# Nanobody swaps against a FeoA-like protein

The target is a bacterial ferrous iron transporter FeoA-like domain-containing protein.

Target sequence: MKEHRSIRQMAVGEKACIARISAEGELGRRIRDMGLVPGAEVEIVGRAPLNDPVALRLKGFTLSLRNNEADYLFVAKRNGDQA

Starting nanobody, numbered sequentially along the chain: QVQLVESGGGLVQAGGSLRLSCAASGSIPRILFMGWYRQAPGKQRELVAVIYSNGRTNYADSVEGRSTISSDNAKNTVYLQLSSLKPEDTAVYYCNAAIASDRGFTQVNDYWGQGTQVTVSS

In silico complex, binder last:
Amino acid sequence: MKEHRSIRQMAVGEKACIARISAEGELGRRIRDMGLVPGAEVEIVGRAPLNDPVALRLKGFTLSLRNNEADYLFVAKRNGDQA
Amino acid sequence: QVQLVESGGGLVQAGGSLRLSCAASGSIPRILFMGWYRQAPGKQRELVAVIYSNGRTNYADSVEGRSTISSDNAKNTVYLQLSSLKPEDTAVYYCNAAIASDRGFTQVNDYWGQGTQVTVSS
């Protein structure tokens, strides 16, 4: 999984696309119901003082995600042909 | 419980400048970002500029080099300076913010202003 990063490694203002969700069952379903699916673009818009939770912007809305949810999300940078 | 109120719109000649303001009021525990979107008739709403709580900014390509977003955190206010205005900049400009309910981000909600019209005449 060297080409996929955890969203916890992303800086505020950084955008990436979800590449993989490793959660299954109820947790995986809840993550997907929030719109966190492969191909979705996410942007880090804030982190709480202890780096948990993180606030993400999706198309149309912003949500907060605790680390025990965020640790199942892995991202890839969109192809950077536009820097 | 949060209201965003835009001001500074109006009619301006091409080549001119405007400064838009957006003040957030109400229960504002922690602003994550404030920014501006715009919507021209018949078009989709598009990002113009955003400033995050850490001071980083992002701009749409269409306004980069002709716009500056800044904030006055003590007043919960964001400003957008637009210069070298073109007729294509004509749109309703909407203030947008995401605000966390507390330092622990128990809830994060999005807010939108009512919009302010900017009209650029040729």

Every structure and outcome here is a prediction, and none rests on a binding measurement.

## F33A

Q: Would F33A be expected to make this binder worse or better at binding?

A: Far better, and it becomes the baseline. In CDR1, Phe33 rests against target Val45 and Arg57, whereas Ala33 has no steady contact. Binder Leu32 now reaches Val45, and binder Asp110 forms a salt bridge with Arg57. The ring may have been obstructing a better fit.

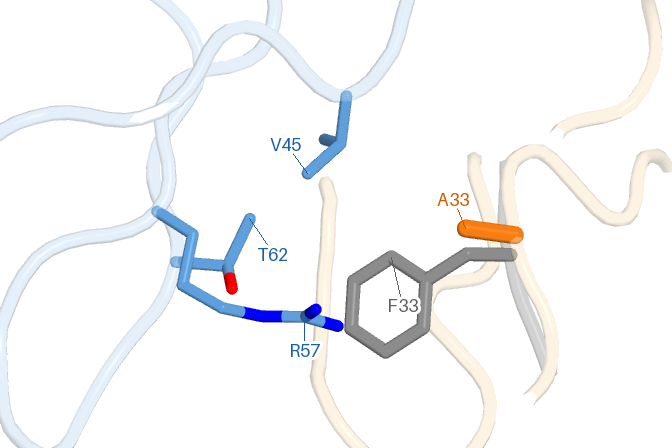
F33A beside target Val45, Arg57 and Thr62, with the old side chain gray, the new one orange and target residues blue. Each close-up shows one of several predicted models, with close polar atoms joined by dashes; some don't hold up in repeat predictions, and the text doesn't count them.

## S101F

Q: Pick the word for the S101F variant's predicted binding: stronger or weaker?

A: Weaker. Neither side chain at this CDR3 position holds a steady target contact. Binder Val108 loses target Ala55 while binder Asp110 gains packing, but these shifts do not clearly explain the decline.

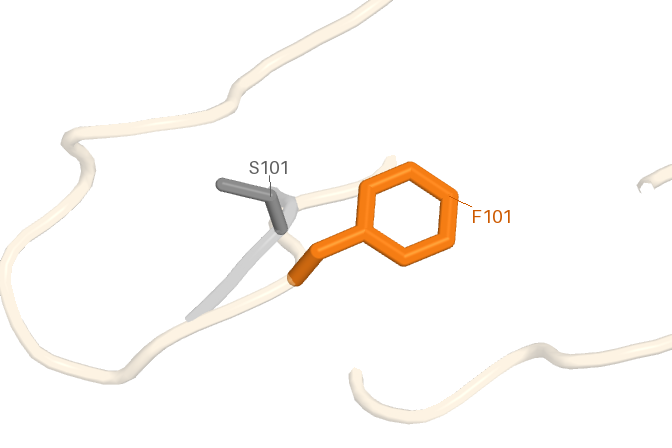
S101F, with no target residue near enough to draw.

## F105S

Q: Does F105S bring stronger predicted binding than the baseline's?

A: No, it weakens greatly. Phe105 in CDR3 lies across target Gly46, Arg47, Ala48, Pro53 and Ala55. Serine keeps only Ala48 and the backbone hydrogen bond to target Ser64, and binder Arg103 leaves target Pro49. Serine is probably too small and polar to cover this patch.

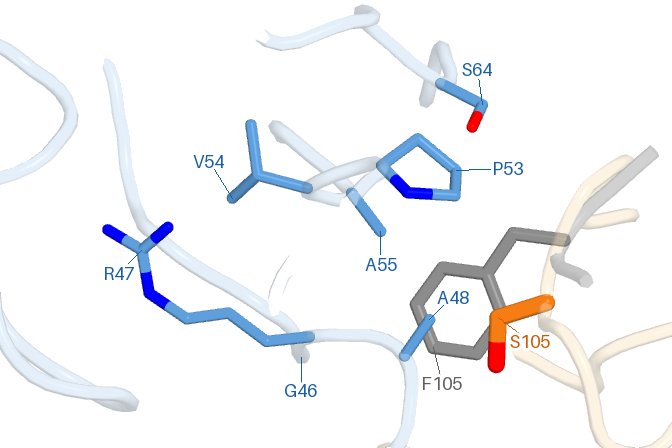
F105S with target Gly46, Arg47, Ala48, Pro53, Ala55 and Ser64.

## L32F

Q: Would L32F make modelled binding worse or better?

A: Far worse. Leu32 in CDR1 touches target Val45, and with phenylalanine no reliable complex is predicted. Both are hydrophobic, so the larger, rigid ring may simply not fit.

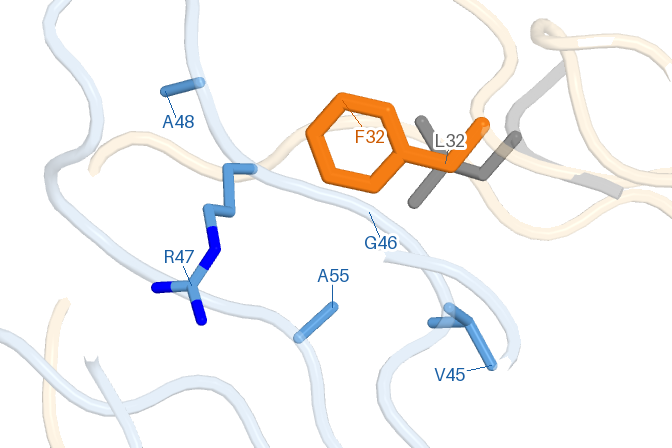
L32F near target Val45, Gly46 and Arg47.

## Y52W

Q: Is the Y52W variant's computed binding stronger or weaker?

A: Much weaker. Tyr52 in CDR2 covers target Val12, Gly13, Glu43 and Val45 and hydrogen-bonds to Glu43. With tryptophan, the binder cannot be placed confidently. Added bulk and the missing hydroxyl are plausible causes.

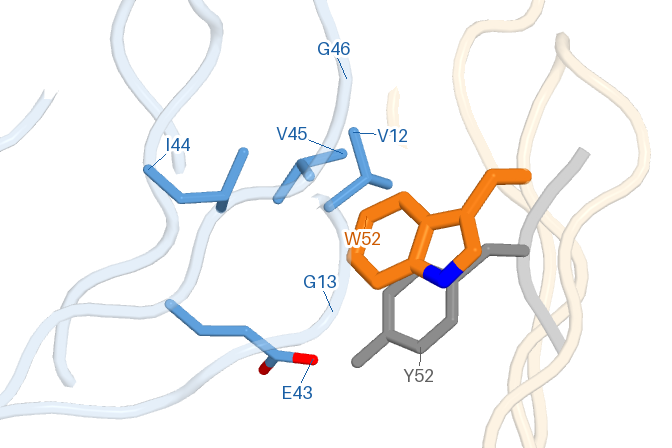
Y52W with target Val12, Gly13, Glu43 and Val45.

## A98D

Q: Does A98D strengthen predicted binding?

A: No, it roughly matches the baseline. Ala98 in CDR3 only grazes target Val45 and Arg57. Aspartate contacts Val45, forms a salt bridge with Arg57 and hydrogen-bonds to target Thr62. However, binder Asp110 loses its own bridge and a Thr62 hydrogen bond, so the gains and losses seem to cancel.

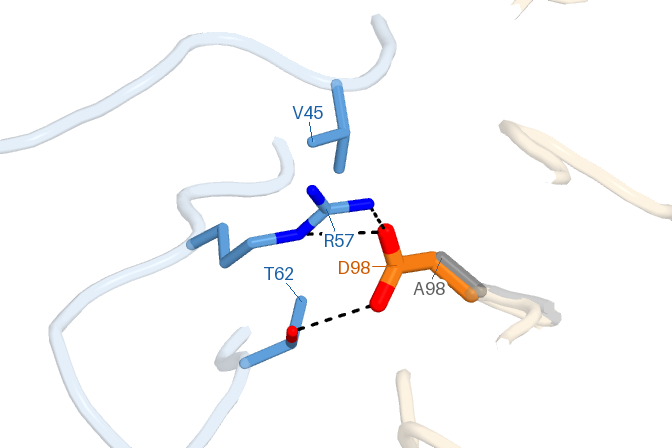
A98D beside target Val45, Arg57 and Thr62.

## D110E

Q: Hypothetically, would D110E make predicted binding worse or better?

A: Better, and it joins F33A in the baseline. This CDR3 position keeps its salt bridge to target Arg57 but trades hydrogen bonds with target Thr62 for packing. Binder Val108 gains a backbone hydrogen bond to Thr62, while binder Tyr37 loses its bond to Arg57. The longer acid may hold the bridge while letting the loop settle against the target strand.

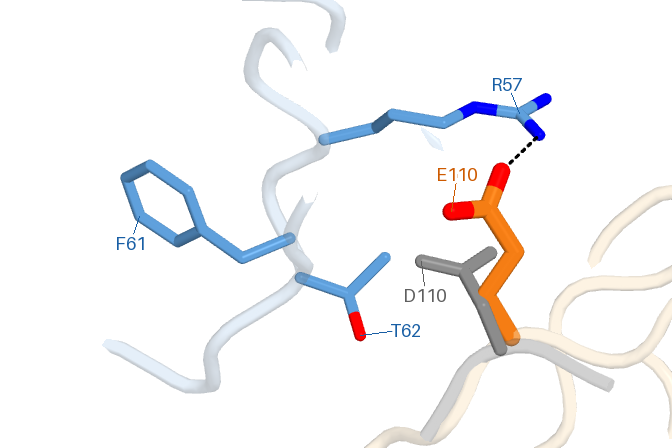
D110E with target Arg57, Phe61 and Thr62.

## N96I

Q: Which word fits the N96I variant's predicted binding: stronger or weaker?

A: Weaker, by a wide margin. Asn96 in CDR3 hydrogen-bonds to target Arg57, and the variant yields no dependable binding arrangement. Isoleucine's side chain cannot accept that bond and would probably put a nonpolar group beside the charge.

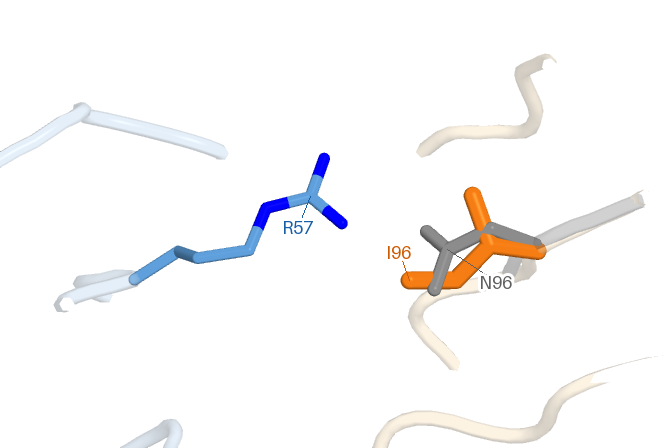
N96I overlaid on the earlier design's pose, beside target Arg57.

## E110H

Q: Does E110H bring stronger modelled binding than the baseline's?

A: No, it weakens sharply. Binder Glu110 pairs with target Arg57 and leans on target Thr62, while histidine leaves the binder's placement uncertain. Losing the negative charge, which both aspartate and glutamate supply, is the likely cause.

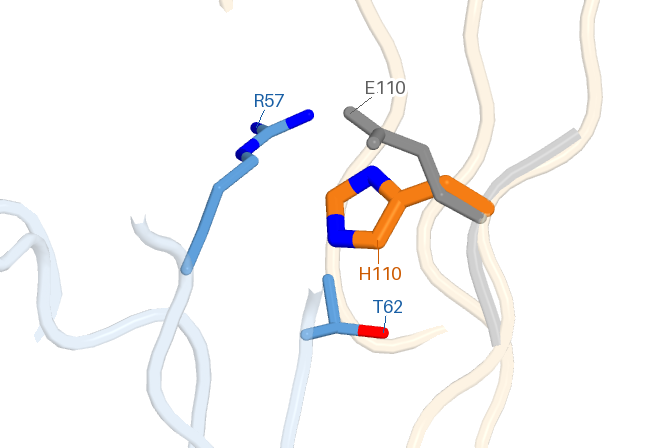
E110H overlaid on the earlier design's pose, with target Arg57 and Thr62.

## N109D

Q: Would N109D be expected to worsen binding or improve it?

A: Neither, to any clear degree. Both asparagine and aspartate at this CDR3 position merely brush target Thr62, so the added charge apparently finds no partner.

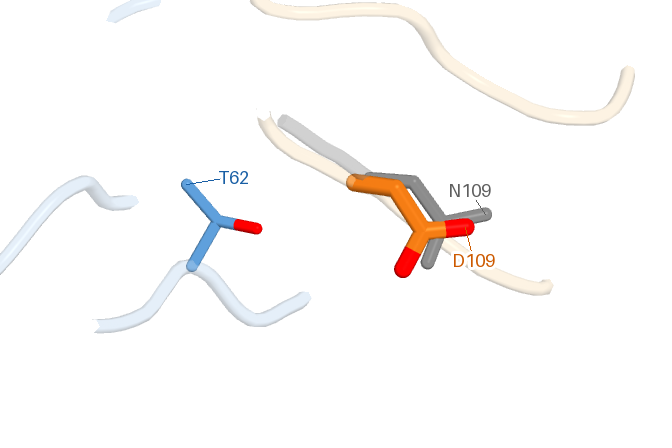
N109D near target Thr62.

## F105I

Q: Pick the word for predicted binding with F105I: stronger or weaker?

A: Neither; about equal. Isoleucine keeps target Arg47, Ala48, Ala55 and the backbone bond to Ser64, but gives up Gly46 and Pro53. Binder Arg30 gains a hydrogen bond to Arg47's backbone, and binder Val108 meets target Thr62 and Leu63. These additions may offset the smaller hydrophobic footprint.

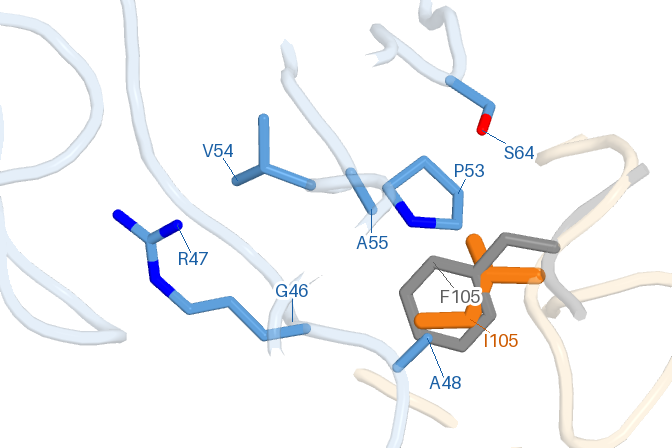
F105I with target Gly46, Arg47, Ala48, Pro53, Ala55 and Ser64.

## F105Y

Q: Does F105Y strengthen computed binding?

A: No, it stays about level. Tyrosine preserves the contacts of binder Phe105, adding target Val54 and a hydrogen bond to the backbone of target Arg47. That bond may only repay the cost of taking the hydroxyl out of water.

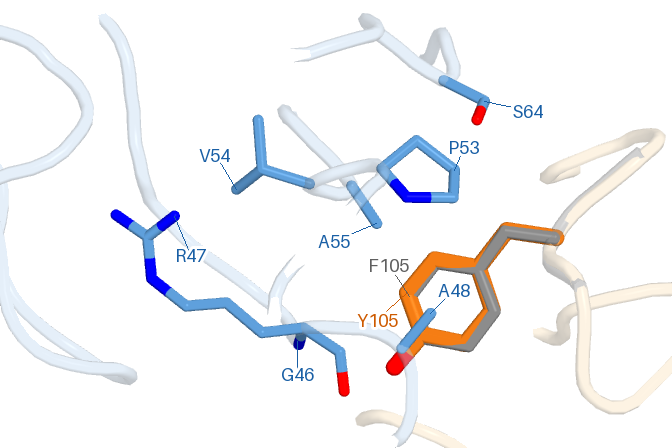
F105Y with target Arg47, Ala48, Pro53, Val54 and Ala55.

## Y52R

Q: Would Y52R make predicted binding worse or better?

A: Far worse. Arginine could in principle pair with target Glu43, yet no convincing complex emerges. Together with the tryptophan result, this suggests that the surface around target Val12 and Val45 suits the particular shape and hydroxyl of binder Tyr52.

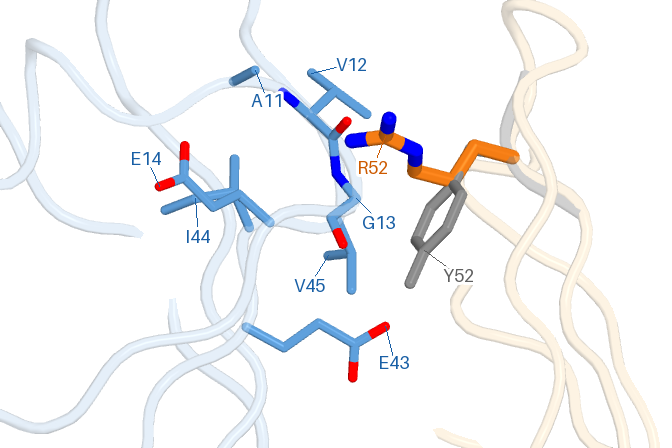
Y52R overlaid on the earlier design's pose, with target Val12, Gly13, Glu43 and Val45.

## N109V

Q: Is the N109V variant's modelled binding stronger or weaker?

A: Neither; about equal. Valine, like asparagine, hardly reaches target Thr62, although neighboring binder Val108 gains contact with it. With amide, acidic and nonpolar side chains faring alike, position 109 appears peripheral.

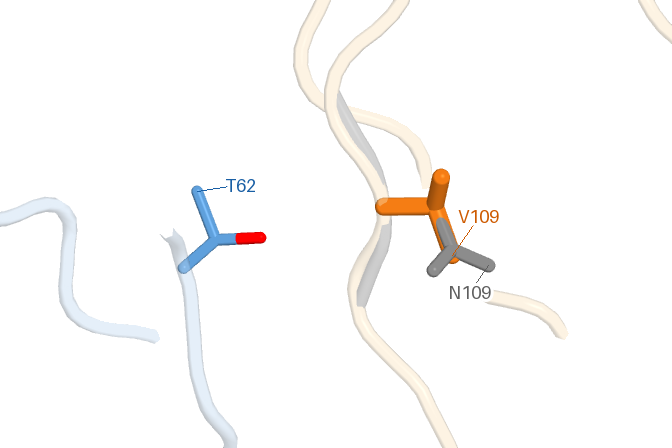
N109V near target Thr62.

## N96E

Q: Does N96E bring stronger predicted binding than the baseline's?

A: No, it weakens. The hydrogen bond to target Arg57 becomes a salt bridge, and binder Tyr37 regains its bond to that arginine, so the contacts do not explain the loss. Glutamate may be too long here, or may repel binder Glu110.

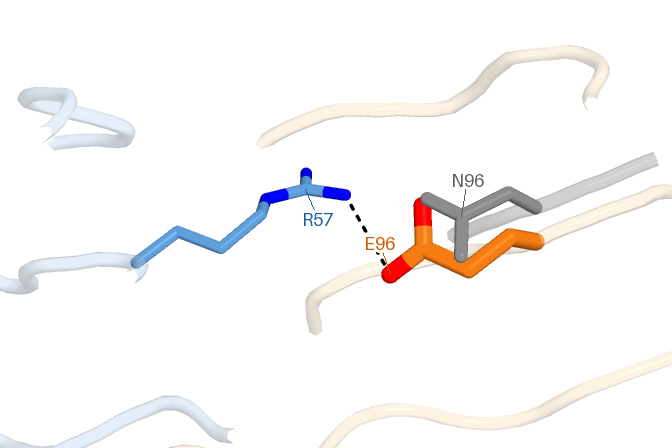
N96E beside target Arg57.

## N58R

Q: Hypothetically, would N58R make computed binding worse or better?

A: Neither; it is about the same. This CDR2 position keeps its hydrogen bond to the backbone of target Gly13. Arginine adds a salt bridge to target Glu43 but also lies against positively charged target Lys15, where repulsion may cancel the benefit.

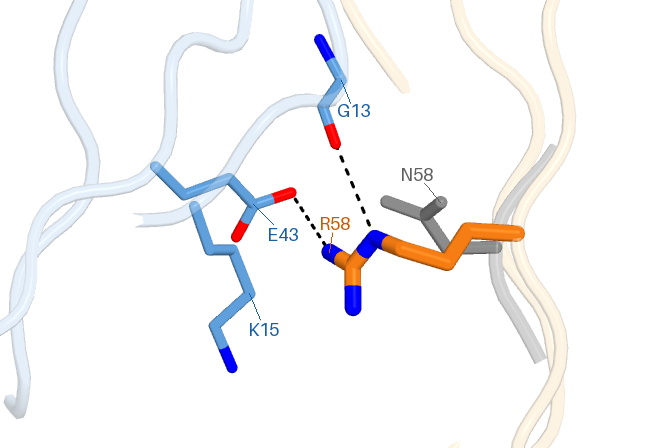
N58R with target Gly13, Lys15 and Glu43.

## N96Q

Q: Which word fits predicted binding with N96Q: stronger or weaker?

A: Weaker. Glutamine hydrogen-bonds to target Arg57 just as binder Asn96 does. Since glutamine and glutamate both fall short, their extra length seems a likelier shared cause than charge.

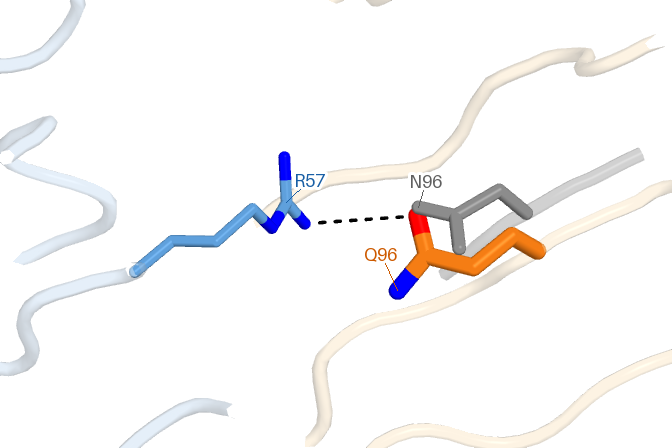
N96Q beside target Arg57.

## A98W

Q: Does A98W strengthen modelled binding?

A: No, it weakens greatly. Binder Ala98 scarcely meets target Val45, and with tryptophan no trustworthy pose is found. The double ring probably overfills whatever space alanine leaves.

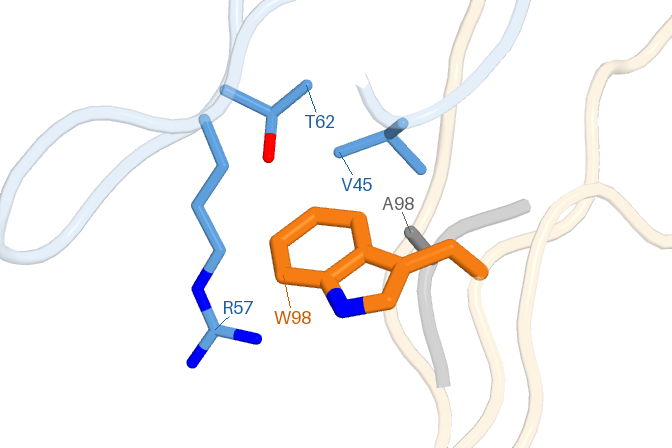
A98W overlaid on the earlier design's pose, with target Val45, Arg57 and Thr62.

## A98V

Q: Would A98V be expected to make binding worse or better?

A: Better, and the swap is carried forward. Valine turns alanine's glancing contact into packing against target Val45 and Arg57, though binder Glu110 loses contact with target Thr62. A modest hydrophobic group seems to fill the gap without displacing the Arg57 salt bridge, as aspartate does.

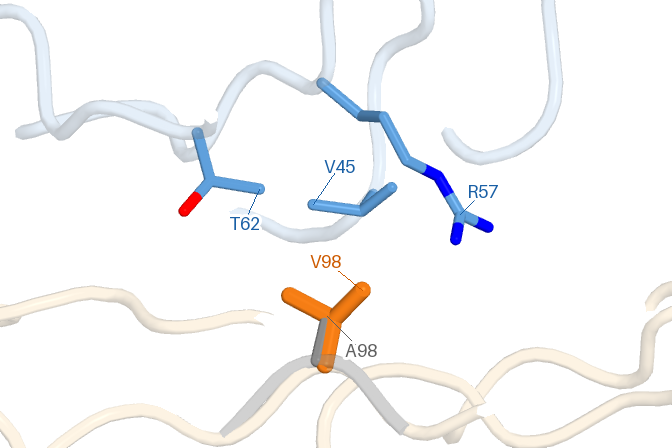
A98V beside target Val45, Arg57 and Thr62.

## F33A+A98V+D110E

The best design overall carries F33A+A98V+D110E. Its predicted binding is far better than the starting nanobody's, and its interface is modelled with confidence.

Final sequence: QVQLVESGGGLVQAGGSLRLSCAASGSIPRILAMGWYRQAPGKQRELVAVIYSNGRTNYADSVEGRSTISSDNAKNTVYLQLSSLKPEDTAVYYCNAVIASDRGFTQVNEYWGQGTQVTVSS

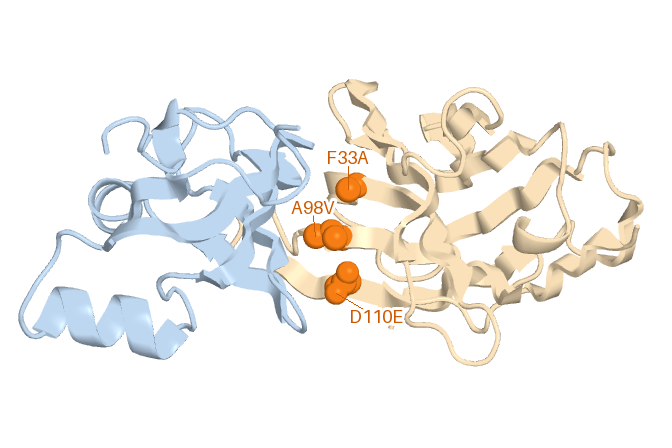
The final complex, with the target pale blue, the binder pale orange and the side chains that differ from the start as orange spheres.

## What this target wants from a binder

Around target Arg57 and Val45, the predictions favor an acid at binder position 110, preferably glutamate, and the short amide of Asn96. They also prefer valine at 98, leucine at 32 and a small alanine at 33. Framework Tyr37 adds a hydrogen bond to Arg57 in the final model.

Elsewhere, they favor binder Tyr52 against target Val12, Gly13, Glu43 and Val45. Binder position 105 calls for a sizeable, largely hydrophobic side chain near target Ala48 and Ala55, with phenylalanine, tyrosine and isoleucine about equal.

The predictions argue against large rings at binder positions 32, 33 and 98, tryptophan or arginine at 52, longer or nonpolar side chains at 96, phenylalanine at 101, serine at 105 and histidine at 110. New salt bridges from positions 58, 96 and 98 bring no predicted gain, so each added contact should be weighed against what it may displace, crowd or repel.